# Nanobody substitutions against a Pseudomonas SPOR domain-containing protein

The target was a SPOR domain-containing protein from Pseudomonas.

Target sequence: VPPPPPPVAVPAPGTPANATTTVAKAPLTTQYFLQAGSFRKQADADKVRAQIILLGQAVQVESGTVREEVWYRVLVGPFASKEQLAGAQKQLAASGFGNLLLQQRQVR

Starting nanobody, numbered sequentially along the chain: ELQLVESGGGLVQAGGSLTVSCAASGDVSSIVLQGWSRQAPGKERELVAEIWSDGVANYADTVKGRFTISRDNAKNTLYLQMNSLKPEDTAMYYCAAVTVRNDEFNAHWGQGTQVTVSG

All structures were predicted and all effects judged by a computed score, with nothing measured in the laboratory.

## Trial 1: N106V

N106V left computed binding about the same, and the starting design remained the parent sequence. Neither asparagine nor valine at this CDR3 position made a lasting contact with the target. New packing elsewhere, of binder Glu44 on target Gln91 and binder Ala107 on target Ile53, brought no evident benefit.

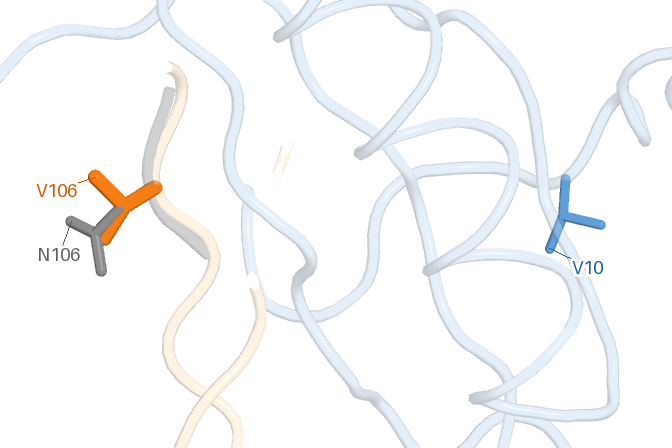
N106V is shown near target Val10, with the old side chain gray, the new one orange and the target blue. Here and below, any dashes link polar atoms that lie close in one sampled model; the description keeps to bonds found in a majority of the models.

## Trial 2: G35L+A107L

With G35L+A107L, computed binding went down sharply. Binder Gly35 in CDR1 had only grazed target Leu54, as Ala107 in CDR3 had grazed target Ile53. The variant could not be placed reliably on the target, possibly because one or both leucines lacked room.

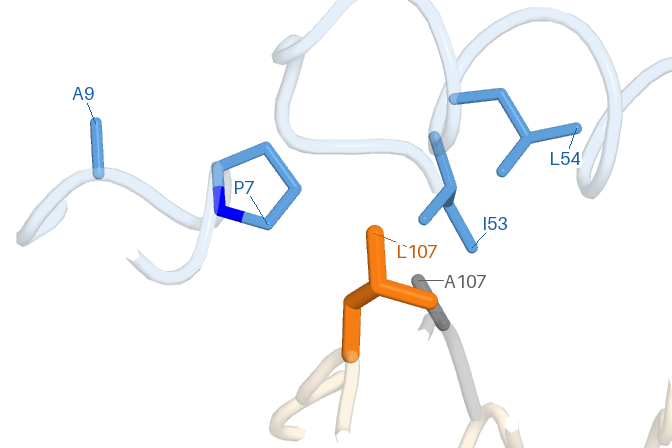
A107L is shown with target Pro7, Ala9, Ile53 and Leu54.

## Trial 3: F105Y

F105Y was level with the parent sequence by the score and was not kept. Tyrosine at this CDR3 position lay against the same helical target residues as phenylalanine: Asp46, Arg49, Ala50 and Ile53. The shared aromatic ring appeared to matter more than the added hydroxyl.

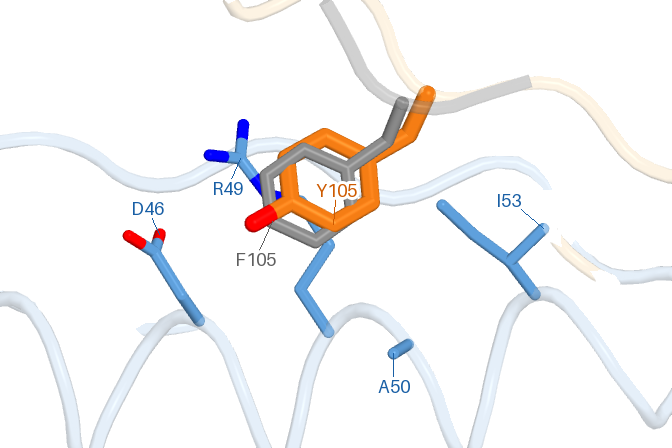
F105Y is shown with target Asp46, Arg49, Ala50 and Ile53.

## Trial 4: E50D+W52F

Computed binding went up with E50D+W52F, and both CDR2 substitutions entered the parent sequence. The shorter Asp50 preserved the hydrogen bond from Glu50 to target Gln51. Phe52 kept the packing of Trp52 on target Lys47 and Gln51 but no longer reached Ala50.

Binder Asp54 gained a salt bridge to target Lys47, while binder Leu47 and Phe105 lost their packing on target Leu55 and Ala50, respectively. The smaller ring may have given the charged pair room to meet, but this trial did not separate the two substitutions.

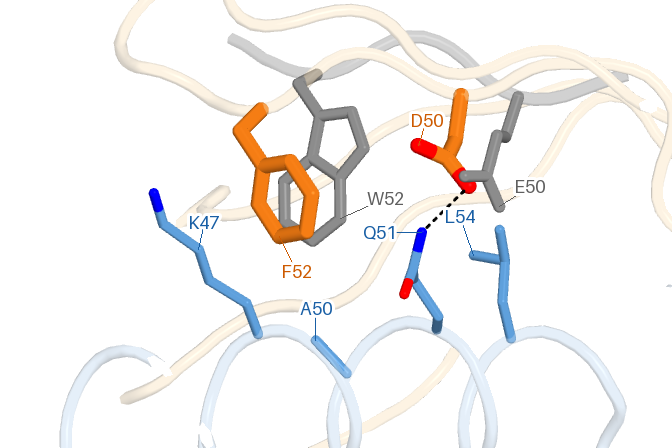
E50D+W52F is shown with target Lys47, Ala50, Gln51 and Leu54.

## Trial 5: L33D+G35Q

L33D+G35Q, both in CDR1, was far inferior by the score. Binder Leu33 had rested on target Ala50, Gln51 and Leu54, and the variant yielded no dependable complex. A charge on this largely nonpolar patch was a plausible cause, as was added bulk at binder position 35.

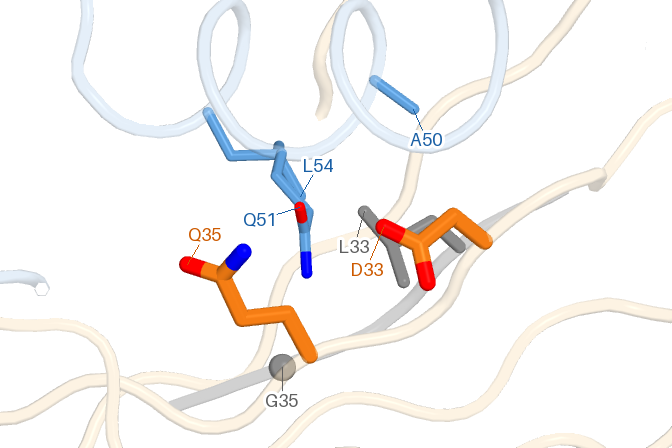
L33D+G35Q is shown with target Ala50, Gln51 and Leu54.

## Trial 6: L33F+F52L

L33F+F52L sent computed binding steeply down. In the parent sequence, Leu33 and Phe52 both met target Gln51 and together covered the helix from Lys47 to Leu54. Exchanging them left the binding mode uncertain, suggesting that shape mattered as well as hydrophobicity.

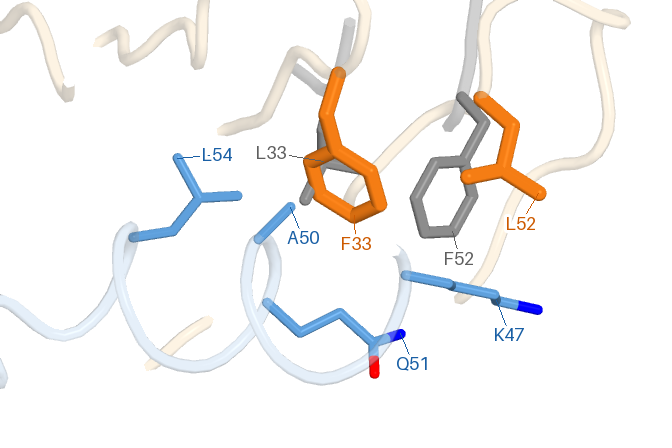
L33F+F52L is shown with target Lys47, Ala50, Gln51 and Leu54.

## Trial 7: V98I+F105R

By the score, the CDR3 pair V98I+F105R was greatly inferior. Binder Val98 had contacted target Ala50, Ile53 and Leu54, while Phe105 had covered target Asp46, Arg49 and Ile53. No reliable arrangement emerged for the variant. Arginine may have been repelled by target Arg49, or isoleucine may have crowded the helix.

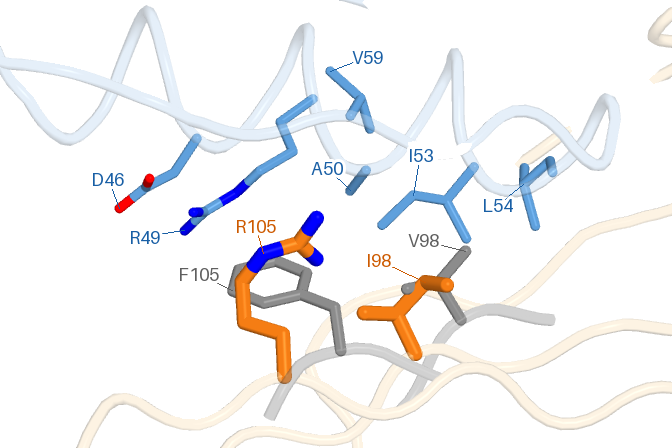
V98I+F105R is shown with target Asp46, Arg49, Ala50, Ile53, Leu54 and Val59.

## Trial 8: G35W+F52Y

After G35W+F52Y, computed binding went down by a wide margin. The variant's placement was too uncertain to assign contacts. A bulky indole at binder position 35 could have collided with target Leu54, although the new hydroxyl near target Lys47 and Gln51 could also have contributed.

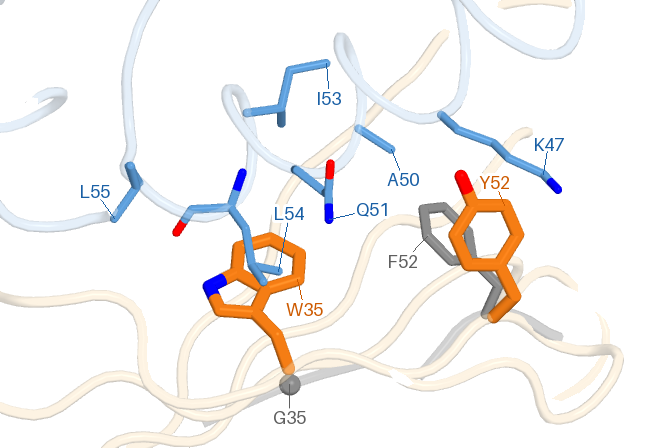
G35W+F52Y is overlaid on the parent's pose, with target Lys47, Ala50, Gln51, Ile53, Leu54 and Leu55.

## Trial 9: G35K+F52M

G35K+F52M proved far inferior by the score. It introduced a long, charged side chain near target Leu54 and removed the ring that had lain against target Lys47 and Gln51. Either change might have explained why no convincing complex was predicted.

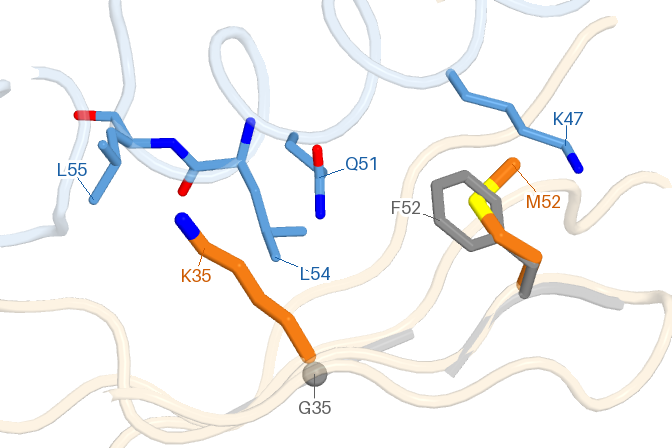
G35K+F52M is overlaid on the parent's pose, with target Lys47, Gln51, Leu54 and Leu55.

## Trial 10: F105W

F105W was superior by the score and was carried forward. Trp105 retained the contacts with target Asp46, Arg49 and Ile53 and recovered the one with Ala50. The broader ring probably covered this face of the helix more fully, outweighing the loss of the salt bridge between binder Asp54 and target Lys47.

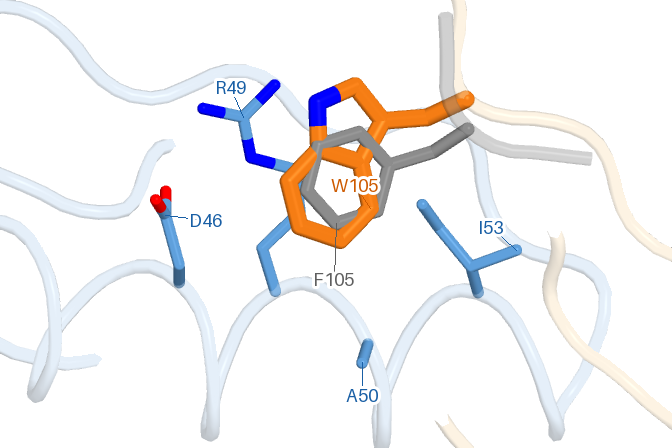
F105W is shown with target Asp46, Arg49, Ala50 and Ile53.

## Trial 11: D50E+W105Q

Computed binding went down with D50E+W105Q. Binder Glu50 maintained the hydrogen bond to target Gln51. Gln105 formed hydrogen bonds to the backbone of target Asp46 and Ala50 and still touched Arg49, Ala50 and Ile53, and the binder's Asp54 salt bridge returned.

However, binder Glu44 lost its packing on target Lys90 and Gln91, as did binder Glu46 on target Ala94. The new polar contacts seemed insufficient to replace this packing and the indole surface.

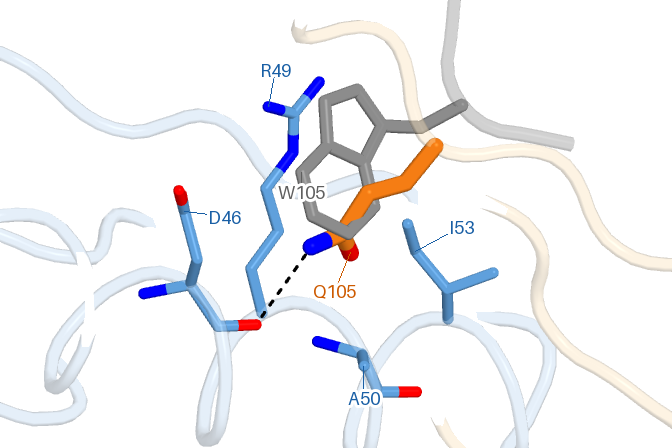
W105Q is shown with target Asp46, Arg49, Ala50 and Ile53.

## Trial 12: Q34M

Q34M made no appreciable difference to computed binding and was not retained. Both glutamine and methionine at this CDR1 position merely brushed target Leu54, so the change in polarity presumably had little to act on.

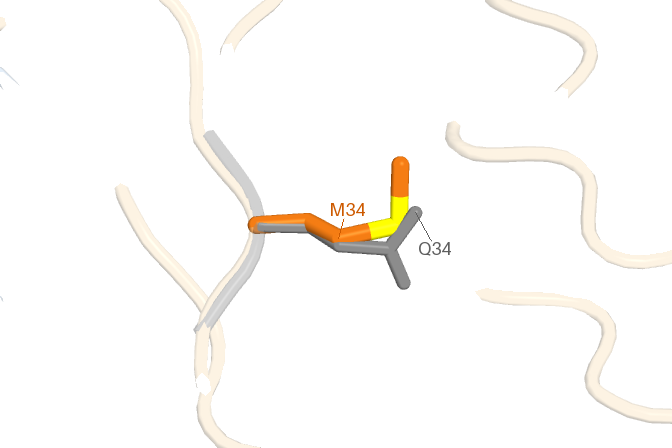
Q34M is shown with no target residue near enough to draw.

## Trial 13: W105D

W105D drove computed binding far down. Asp105 formed a salt bridge with target Arg49, but of the tryptophan's packing only that on target Ile53 survived. Binder Glu44, Glu46 and Ala96 also lost their packing on target Lys90, Ala94 and Leu54, respectively. A charge pair was apparently a poor replacement for a broad ring, and nearby target Asp46 may have repelled the new carboxylate.

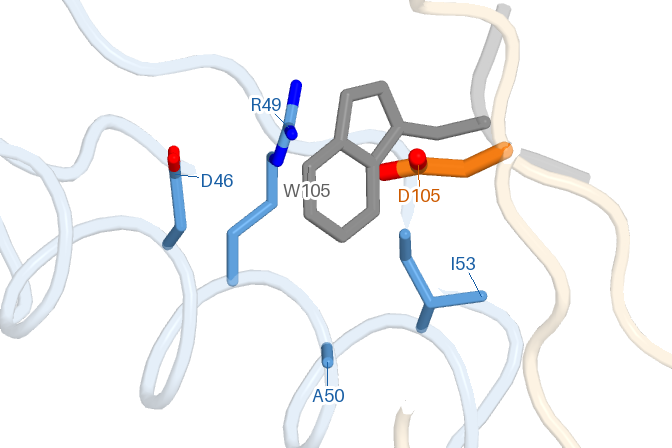
W105D is shown with target Asp46, Arg49, Ala50 and Ile53.

## Trial 14: W105V+A107M

The W105V+A107M variant was greatly inferior by the score. Binder Trp105 and Ala107 had both rested on target Ile53, and their replacement left no trustworthy model of the complex. Valine may have been too small to span the helix face, or methionine too long for the alanine's space.

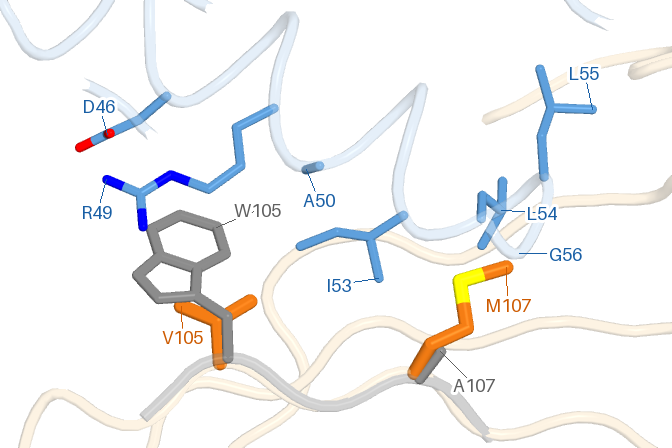
W105V+A107M is overlaid on the parent's pose, with target Asp46, Arg49, Ala50 and Ile53 through Gly56.

## Trial 15: L33I

With L33I, computed binding went up, and the variant became the parent sequence. Ile33 met the same target residues as Leu33, namely Ala50, Gln51 and Leu54. Binder Ala96 and Val98 stopped packing on target Leu54 and Ala50, respectively. The contacts did not explain the gain.

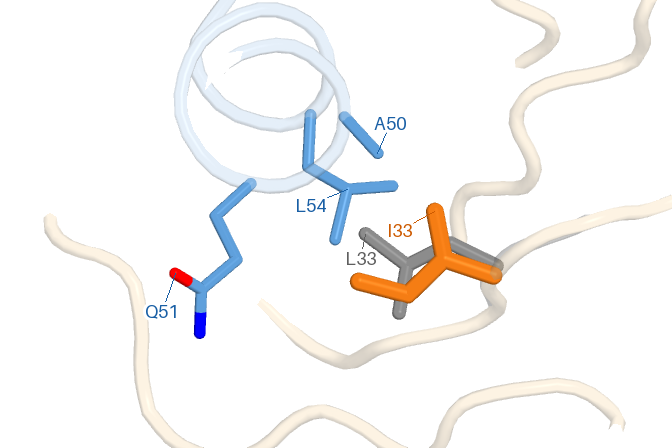
L33I is shown with target Ala50, Gln51 and Leu54.

## Trial 16: I33L+D50E

I33L+D50E, which restored two starting residues, was superior by the score and was kept. Both positions retained their target partners. Binder Asp54 regained its salt bridge with target Lys47, and binder Val98 its contact with target Ala50. In the framework, Glu44 lost its packing on target Lys90 and Gln91, and Leu47 its backbone hydrogen bond to target Ser95.

This variant differed from the trial 10 design only by D50E, so glutamate was favored in that background, perhaps for its longer reach. Ile33 was never tested alongside Glu50.

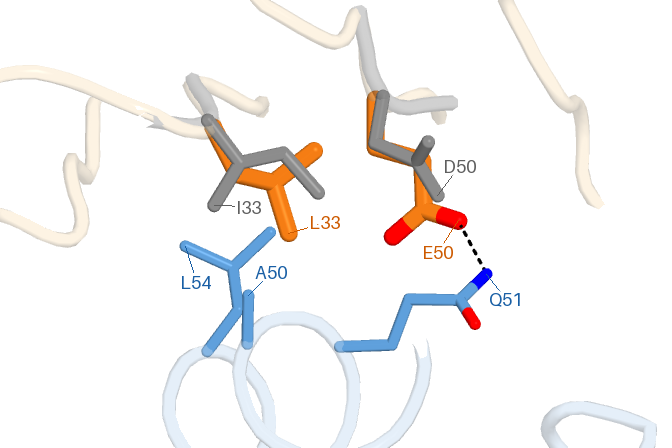
I33L+D50E is shown with target Ala50, Gln51 and Leu54.

## Final design: W52F+F105W

The trial 16 design was the best overall and far superior to the start by the score. Its only net substitutions were W52F+F105W, and its interface was predicted with confidence.

Final sequence: ELQLVESGGGLVQAGGSLTVSCAASGDVSSIVLQGWSRQAPGKERELVAEIFSDGVANYADTVKGRFTISRDNAKNTLYLQMNSLKPEDTAMYYCAAVTVRNDEWNAHWGQGTQVTVSG

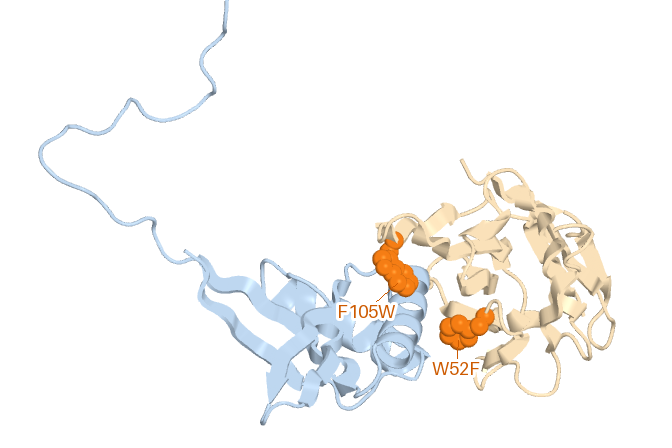
The whole final complex is shown with the target pale blue, the binder pale orange and the W52F+F105W side chains as orange spheres.

## What the predictions favored

The predictions favored hydrophobic coverage of the target's helical stretch from Asp46 to Leu55. Binder position 105 did best with a large aromatic side chain, tryptophan, across target Asp46, Arg49, Ala50 and Ile53. Aliphatic binder residues surrounded target Leu54: leucine or isoleucine at 33, Val98 and framework Leu47. In CDR2, Phe52 lay against target Lys47 and Gln51, an acidic residue at 50 hydrogen-bonded to that glutamine, and Asp54 paired with that lysine.

The predictions disfavored polar or charged replacements for binder Trp105, even when these added hydrogen bonds or a salt bridge. Every variant that enlarged binder Gly35 or Ala107, replaced Phe52 or Val98, or put aspartate or phenylalanine at 33 also fared much worse. Those substitutions were tested only in pairs, so their individual costs remained uncertain.